# Substitutions in an antibody Fv against a Bacillota eL8/eL30/eS12/Gadd45 domain

The surface covered by this binder was mostly helical, with exposed phenylalanine and methionine side chains bordered by lysines and other polar residues. It belonged to a ribosomal protein eL8/eL30/eS12/Gadd45 domain-containing protein from Bacillota, and the binder was an antibody Fv made of heavy (HC) and light (LC) variable domains.

Target sequence: MTHCARSLQPIMNSKLNSAIGFAMKAGKLVSGDFSVEKTVRARKAKLALIDSEASDNTKDKYRSMCENAGIALIEVEELGRWIGKPGRMIAAATDEQFTTMIKRASAQE

Starting design: VH: QITLKESGPTLVKPTQTLTLTCTFSGFSLETDDVAISWIRQPPGKALEWLASIMWKDNKMYNPSLKSRLTVTKDTSKNQVVLTMTNMDPVDTATYYCARLIDFILSYWGQGTLVTVSS VL: DIQMTQSPSSLSTSVGDRVTITCRASQDIGKDLAWYQQKPGKAPKLLIYDASTLQSGVASRFSGSGSGTDFTFTISSLQPEDVATYFCQQDDTFPYTFGQGTKLEIK

Here is the predicted structure of the unmutated complex.
Amino acid sequence: MTHCARSLQPIMNSKLNSAIGFAMKAGKLVSGDFSVEKTVRARKAKLALIDSEASDNTKDKYRSMCENAGIALIEVEELGRWIGKPGRMIAAATDEQFTTMIKRASAQE
Amino acid sequence: QITLKESGPTLVKPTQTLTLTCTFSGFSLETDDVAISWIRQPPGKALEWLASIMWKDNKMYNPSLKSRLTVTKDTSKNQVVLTMTNMDPVDTATYYCARLIDFILSYWGQGTLVTVSS
Amino acid sequence: DIQMTQSPSSLSTSVGDRVTITCRASQDIGKDLAWYQQKPGKAPKLLIYDASTLQSGVASRFSGSGSGTDFTFTISSLQPEDVATYFCQQDDTFPYTFGQGTKLEIK
């Protein structure tokens, strides 16, 4: 039940971007390397999002981390823009409702 | 042309359940990345956000009212329905539905005044 | 919840005057602030979003500025049709919250 590797293609669509923004405004996303790693290790993350411009080392780190935690990793263009934190390369959803919404938006591409 | 219109009873008695319908046109909740929000305004007072429903049936409620609110949609009819239980005279307000796009309440219905009185 | 405090609560001034209304958020909301105009018996009309961006079709005499916690709305030269109540609203964090409004009248 490991889904991280299949979710690393960049997804660019208005529904996905909207779902990410809503999750952030609802207080259901954490962002940044330290916060996301802590949340995943605490088993509170349900989904991770990574910017398409993240380095290969960063992508490999989170690919492995998400695989070990059994959560999906979705690659997103301009992640920092959609969460209102320019330059942030990584985020994690902590809520099942928003996780389902984001996954559905990414799959309908 | 984008329009939204609220419909439902204008007078309800205390303890009754209010049901309001927002009928909209000029956009689709299924194919557009929008939400419908419910906002109310008591006479002479500030606007209060109640609930939003998104195109994937994802819902948000004002925490202070969550136990009393239900929002549903029928995308085939371009309708969103708000249900608010246990109405009280303090719930007397004009109720608006509005389109939320890019997190901005850009298009509003005309509003409907609901009076809660015995 | 983020509290939005407007000042003044009412204002009476003359056609052609500059009008300034302020809005303060109880926490940092970046630029996630909108300004609305509401005439009696009508729905709010969006004038400004993202603190300073004019909505399409809105007259250029309306402007907004600020970030963080302190925001200003300005009408550069008041016109008769600007008699209304003006509200700020934050869209940083749910629940969305609104200022109590500023009632603007002409002397």
């Amino acid at each position: 039940m490991t889904h991280c590797a299949r979710s690393l293609q960049p997804i660019m669509n208005s529904k996905l971007n909207s779902a990410i923004g809503f999750a952030m405004k609802a207080g259901k996303l954490v962002s940044g390397d330290f916060s996301v790693e802590k949340t995943v290790r605490a088993r509170k993350a349900k989904l991770a999002l990574i910017d398409s411009e993240a380095s290969d080392n960063t992508k490999d780190k989170y690919r492995s981390m998400c695989e070990n935690a059994g959560i999906a990793l979705i690659e997103v263009e301009e992640l920092g823009r959609w969460i209102g934190k320019p330059g942030r390369m990584i985020a994690a959803a902590t809520d099942e409702q928003f996780t389902t919404m984001i996954k559905r938006a990414s799959a309908q591409e | 042309q984008i329009t939204l219109k609220e419909s439902g009873p204008t007078l309800v008695k205390p303890t009754q359940t209010l049901t309001l319908t927002c009928t909209f046109s000029g956009f689709s909740l299924e194919t557009d990345d929008v939400a419908i929000s419910w906002i109310r305004q008591p006479p002479g007072k500030a606007l209060e956000w109640l609930a939003s429903i998104m195109w994937k049936d994802n819902k948000m409620y004002n925490p202070s009212l969550k136990s009393r609110l239900t929002v549903t949609k029928d995308t085939s009819k371009n309708q969103v329905v708000l249900t608010m239980t246990n109405m009280d005279p303090v719930d007397t307000a004009t109720y608006y539905c509005a389109r939320l796009i890019d997190f901005i309440l850009s298009y509003w219905g005309q509003g409907t005044l609901v009076t809660v009185s015995s | 919840d983020i509290q939005m405090t407007q000042s003044p609560s009412s204002l009476s001034t003359s056609v052609g005057d500059r009008v300034t209304i302020t809005c303060r958020a109880s926490q940092d909301i970046g630029k996630d602030l909108a300004w609305y105009q509401q005439k009696p018996g009508k729905a709010p009309k969006l004038l400004i979003y993202d603190a300073s961006t004019l909505q399409s079709g809105v007259a250029s005499r309306f402007s907004g500025s600020g970030s963080g916690t302190d925001f200003t709305f300005t009408i550069s030269s008041l016109q008769p049709e600007d008699v209304a109540t003006y509200f700020c609203q934050q869209d940083d964090t749910f629940p969305y919250t609104f200022g109590q409004g500023t009632k603007l009248e002409i002397k």

All structures and binding effects were computed rather than measured, and the predictions may be mistaken. Residues were numbered sequentially along each chain, without an antibody numbering scheme. Each variant was compared with the baseline, meaning the best design up to that point.

## The HC loops over the target helices

Changing HC Leu100 to Met, in CDR-H3, was predicted to weaken binding greatly. The leucine had rested against target Phe22, whereas the methionine variant could not be placed reliably on the target, so its contacts were unknown. Both residues are hydrophobic, which suggested that the branched shape of leucine mattered as well. The starting design remained the baseline.

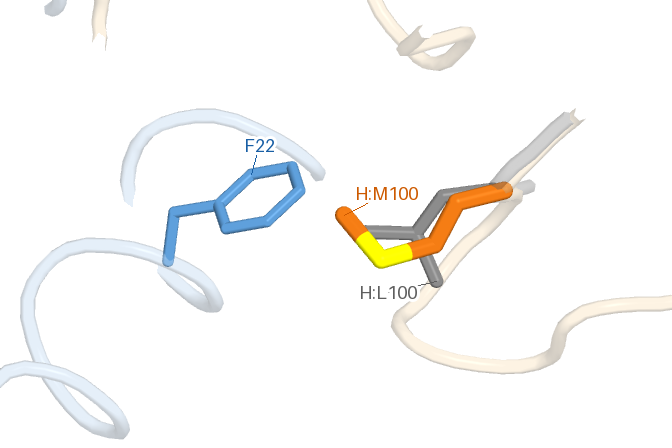
HC Leu100 to Met near target Phe22, with the variant laid onto the earlier pose, the old side chain in gray, the new one in orange and the target in blue. Only one of the repeated predictions is pictured each time, with dashes for its possible hydrogen bonds; the text follows the consensus of the predictions, so the two can differ.

HC Lys56 to Glu, in CDR-H2, greatly improved predicted binding and was carried forward. The lysine had only grazed target Arg104, while the glutamate packed against it. Replacing a positive charge with a negative one beside an arginine probably allowed the closer approach. Neighbouring HC Trp55 also gained contact with target Ser18, Ala19 and Phe22, although it left target Ala105, and HC Met60 left target Ala26.

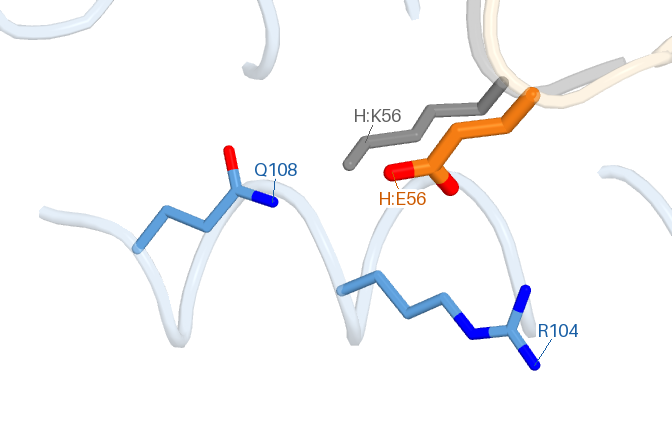
HC Lys56 to Glu, with target Arg104 and Gln108.

With HC Ala35 to Pro, in CDR-H1, the binder was likely on par with the baseline, and alanine was retained. Its slight contact with target Phe22 gave way to a proline with no stable partner, and the pose shifted. HC Asn58 reached target Phe22 and HC Met60 regained target Ala26, but HC Glu30 and Asp33 lost their hydrogen bonds to target Lys15 and Ser14, respectively. These changes may have offset each other.

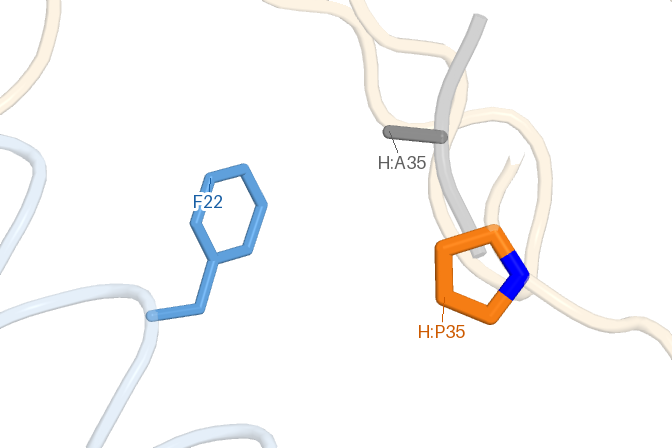
HC Ala35 to Pro, with target Phe22.

When HC Leu100 was changed to Ala, predicted binding fell steeply, and leucine was kept. No dependable pose was obtained for comparison with the baseline, in which leucine lay against target Phe22. A lone methyl group would presumably leave much of that space unfilled.

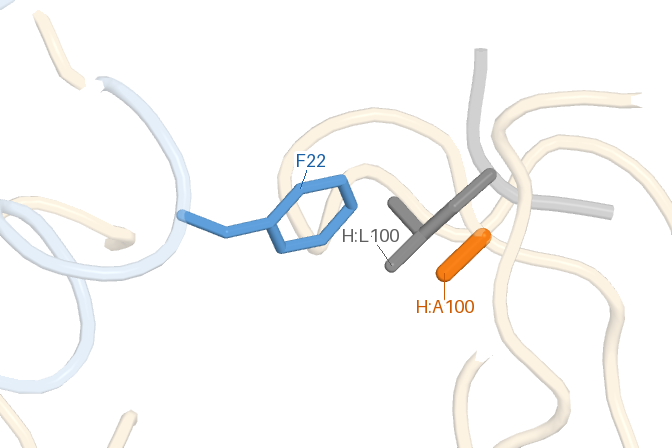
HC Leu100 to Ala, with target Phe22.

Against the target, the HC Asn58 to Ala variant was predicted to perform better, and it became the baseline. This CDR-H2 position packed against target Gln97 and Met101 both before and after, so the contacts did not explain the gain. The asparagine's hydrogen bond to target Gln97 in the starting design was already absent from the baseline, and removing a partly buried, unpaired amide may have helped.

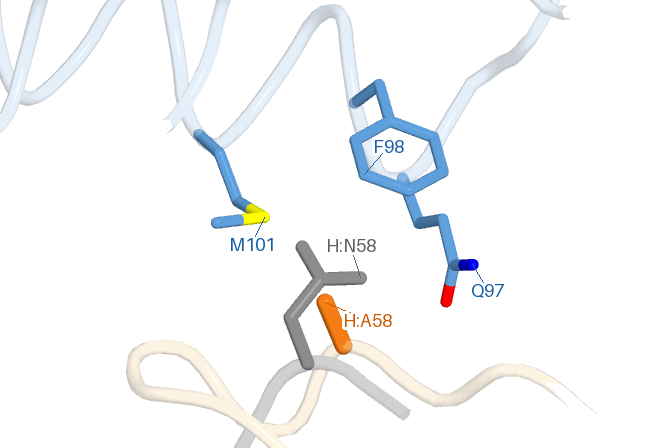
HC Asn58 to Ala, with target Gln97, Phe98 and Met101.

The computed effect of HC Trp55 to Tyr was to weaken binding, so tryptophan stayed. Its indole had spanned target Lys15, Ser18, Ala19, Phe22 and Met101, of which tyrosine reached only Lys15 and Met101. HC Asp33 also lost its hydrogen bond to target Ser14, and HC Ala58 parted from target Met101. The smaller ring apparently could not cover the same breadth of helical surface.

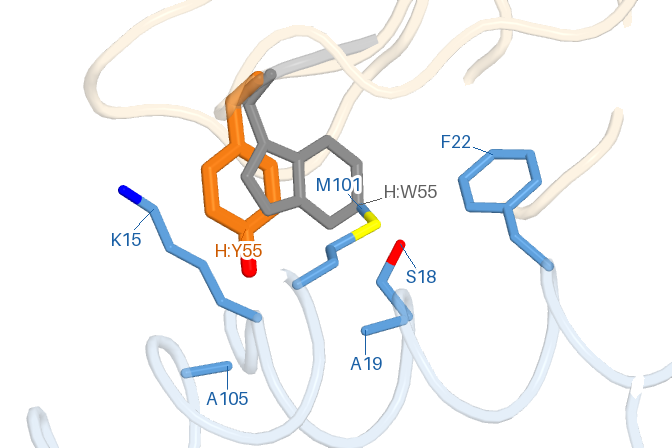
HC Trp55 to Tyr, with target Lys15, Ser18, Ala19, Phe22, Met101 and Ala105.

## Around target Lys25 and Gln97

LC Asp32 to Ser, in CDR-L1, had no appreciable effect on predicted binding and was not adopted. The aspartate had formed a salt bridge with target Lys25, which the serine scarcely reached. The bridge therefore seemed to add little, as can happen when the attraction between charges only just repays the cost of displacing their water.

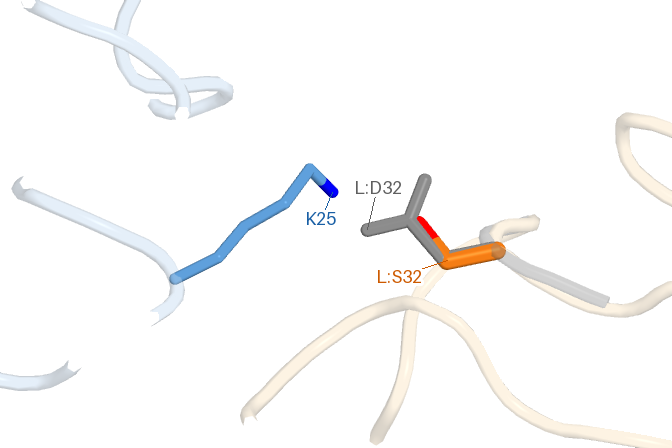
LC Asp32 to Ser, with target Lys25.

LC Asp91 to Glu, in CDR-L3, gave a binder likely equal to the baseline, which was left unchanged. Both residues hydrogen-bonded to target Lys25 through their backbone. The substitution preserved that bond and the negative charge, and the extra methylene appeared to be accommodated.

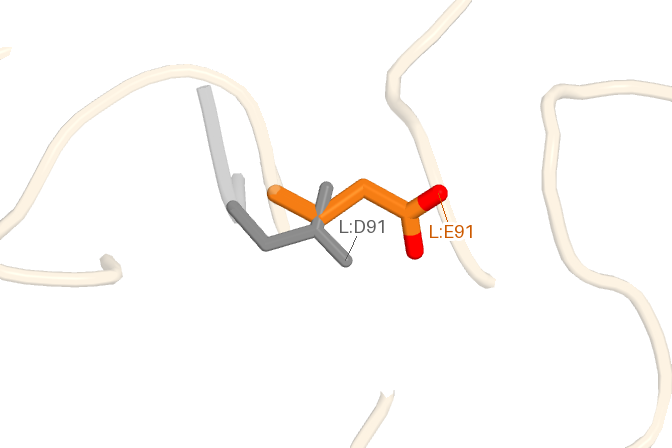
LC Asp91 to Glu, with no target residue near enough to be drawn.

When HC Lys59 in CDR-H2 was replaced by Asp, modelled binding went down, and the variant was set aside. The backbone hydrogen bond from this position to target Gln97 dwindled to a marginal contact. HC Ala58 also lost target Met101, and HC Phe103 lost target Ser18. Since aspartate offers the same backbone groups, its side chain may have acted by changing how the loop sat.

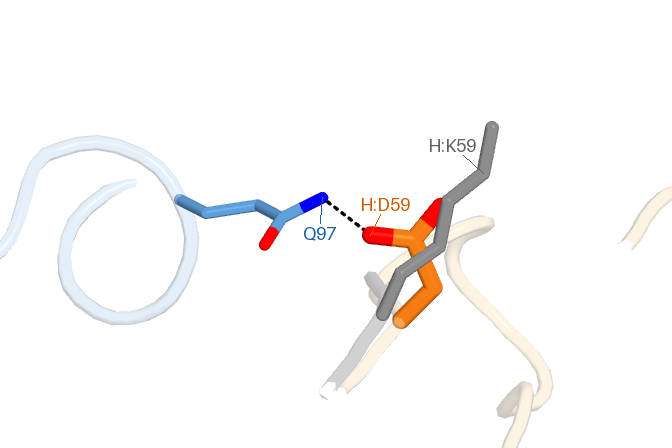
HC Lys59 to Asp, with target Gln97.

The LC Phe94 to His variant was predicted to perform far worse than the baseline and was dropped. This CDR-L3 phenylalanine had packed against target Phe22, Lys25 and Ala26 and shared a main-chain hydrogen bond with that lysine. Histidine kept only the contact with target Ala26. Further away, HC Asp33 lost its contacts with target Ser14 and Ser18, and HC Lys59 its bond to target Gln97. New packing by HC Ala58 and Met60 did not compensate. The smaller, more polar ring probably suited this nonpolar patch poorly.

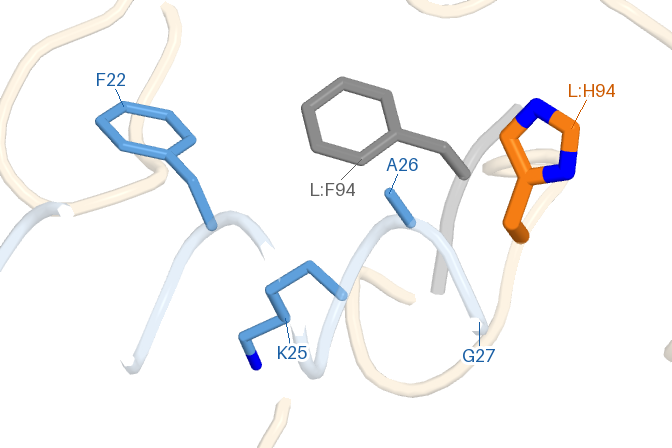
LC Phe94 to His, with target Phe22, Lys25, Ala26 and Gly27.

Changing LC Asp92 to Asn left predicted binding about where it was, and the baseline stood. Either residue at this CDR-L3 position made only glancing contact with target Lys25, so the negative charge was probably too peripheral to matter much.

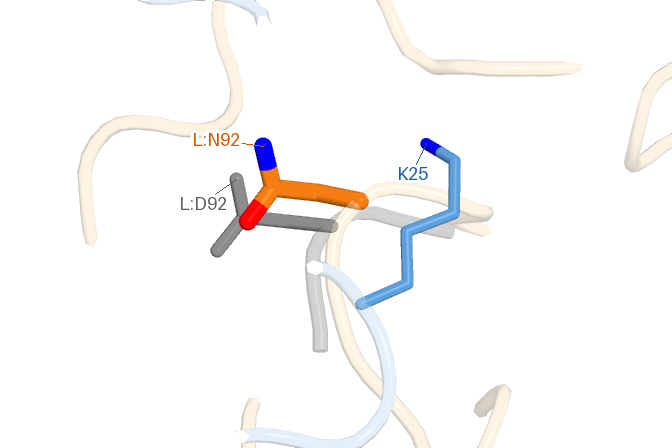
LC Asp92 to Asn, with target Lys25.

LC Thr93 to Asn, at the next position, had no evident effect on computed binding and was not retained. Threonine and asparagine both merely brushed target Lys25, consistent with an exchange of polar residues that did little at the interface.

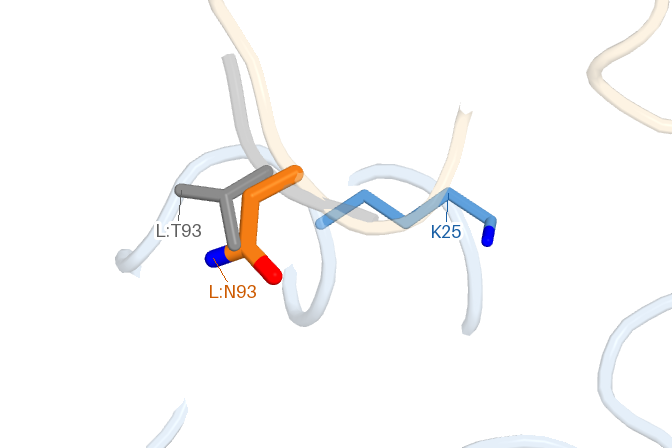
LC Thr93 to Asn, with target Lys25.

## The loops beside target Lys15 and Lys25

With HC Thr31 to Ser, in CDR-H1, the binder was expected to match the baseline, which was kept. Contact with target Lys15 was minimal before and after, suggesting that the methyl group of threonine supplied little useful packing.

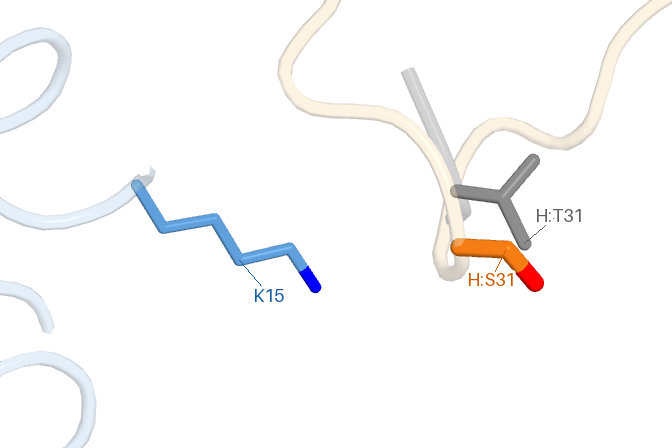
HC Thr31 to Ser, with target Lys15.

On changing LC Asp91 to Leu, predicted binding dropped sharply, and aspartate was retained. The backbone hydrogen bond to target Lys25 survived, so the local contact did not account for the result. Elsewhere, HC Asp33 lost target Ser14 and Ser18 and HC Lys59 lost its bond to target Gln97, while HC Ala58 and Met60 gained target Phe98 and Ala26, respectively. Given that glutamate was tolerated, an acidic or at least polar side chain here may have helped to position the loops.

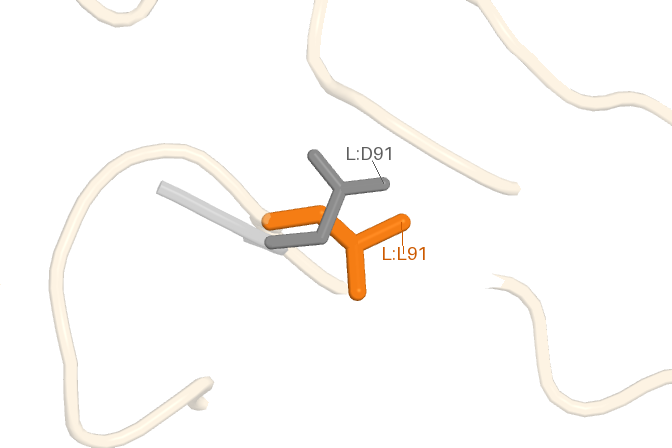
LC Asp91 to Leu, with no target residue near enough to be drawn.

## Around target Phe22 and Lys25

The HC Met54 to Phe variant performed on par with the baseline in the predictions and was not carried forward. In CDR-H2, methionine had touched target Phe22, Phe98 and Met101. Phenylalanine lost the contact with target Phe98 but kept the others, while HC Met60 gained target Ala26. The site seemed to accept either large hydrophobic residue.

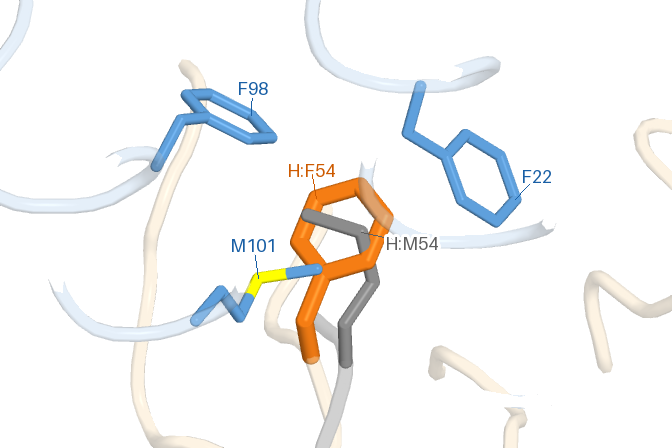
HC Met54 to Phe, with target Phe22, Phe98 and Met101.

HC Ala35 to Pro, now made in the baseline carrying HC Ala58, improved predicted binding and was adopted. Proline packed against target Phe22, which alanine had hardly reached. HC Asp102 gained packing with target Asn13 and a hydrogen bond to its backbone, and HC Met60 gained target Ala26. As before, HC Glu30 and Asp33 lost their hydrogen bonds to target Lys15 and Ser14.

The earlier, neutral proline variant differed from this one only in having Asn at HC position 58. The smaller alanine there may have permitted a pose in which the proline ring could meet target Phe22.

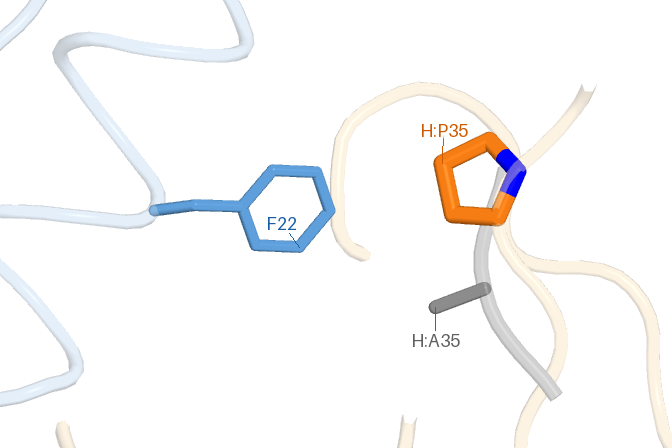
HC Ala35 to Pro, with target Phe22.

LC Asp32 to Lys yielded a binder likely comparable to the baseline and was not kept. The salt bridge with target Lys25 was replaced by a close approach of like charges, which would ordinarily be unfavourable. Together with the serine variant, this suggested little dependence on charge here, perhaps because water screened the side chains.

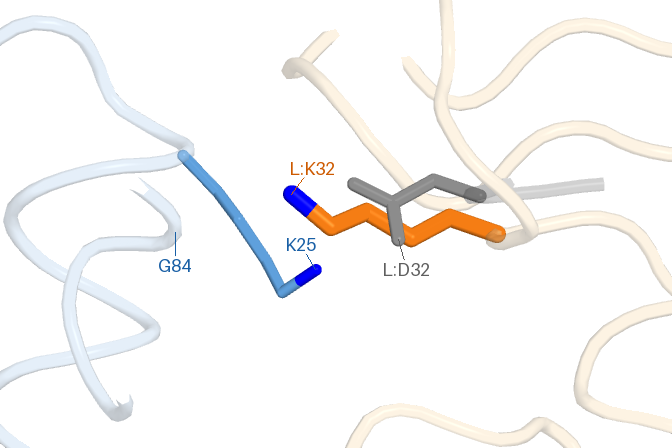
LC Asp32 to Lys, with target Lys25 and Gly84.

When HC Leu100 was changed to Lys, computed binding declined greatly, and leucine remained. Lysine still packed against target Phe22, but HC Asp102 lost its contacts with target Asn13, and LC Asp32 its salt bridge with target Lys25. A charge in this nonpolar setting was probably costly. Since uncharged methionine and alanine had also fared far worse, the common explanation appeared to be a need for leucine's size and shape.

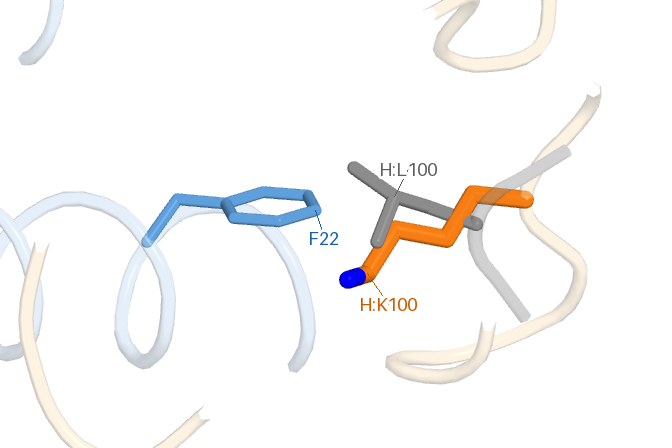
HC Leu100 to Lys, with target Phe22.

## The interface as a whole

The best design combined HC Lys56 to Glu, HC Asn58 to Ala and HC Ala35 to Pro with an unchanged LC. It was predicted to bind far better than the starting design, and its confidently modelled interface included a salt bridge between HC Glu56 and target Arg104.

Final design: VH: QITLKESGPTLVKPTQTLTLTCTFSGFSLETDDVPISWIRQPPGKALEWLASIMWEDAKMYNPSLKSRLTVTKDTSKNQVVLTMTNMDPVDTATYYCARLIDFILSYWGQGTLVTVSS VL: DIQMTQSPSSLSTSVGDRVTITCRASQDIGKDLAWYQQKPGKAPKLLIYDASTLQSGVASRFSGSGSGTDFTFTISSLQPEDVATYFCQQDDTFPYTFGQGTKLEIK

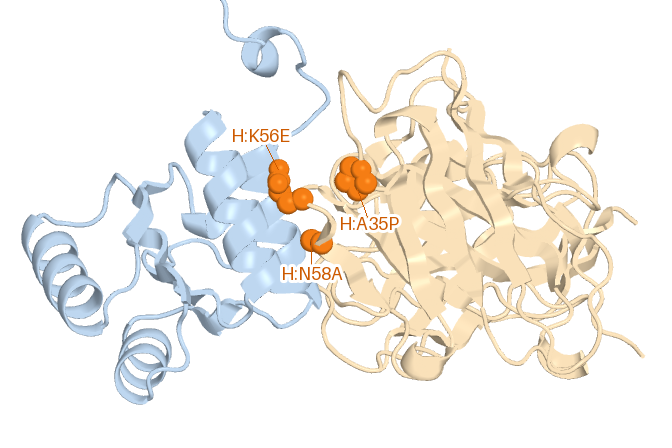
The whole final complex, with the target in pale blue, the binder in pale orange and the side chains that differ from the start as orange spheres.

The predictions favoured a closely fitted hydrophobic surround for target Phe22, extending towards target Ala26 and Met101. It relied on leucine at HC 100, the broad ring of tryptophan at HC 55 and phenylalanine at LC 94. HC Phe103 and Met60 also packed in this region but were never varied, and HC 54 accepted methionine or phenylalanine. Glutamate was favoured at HC 56, opposite target Arg104, as was the small alanine at HC 58. Proline at HC 35 helped only with that alanine present.

The predictions were largely indifferent to the substitutions tried at HC 31 and LC 32, 92 and 93. Positions that bonded through their backbone could be more demanding: lysine was preferred to aspartate at HC 59, and an acidic residue to leucine at LC 91. The other changes to avoid were a positive charge facing target Arg104, smaller or more polar rings at HC 55 and LC 94, and replacement of HC Leu100, even by a residue as similar as methionine.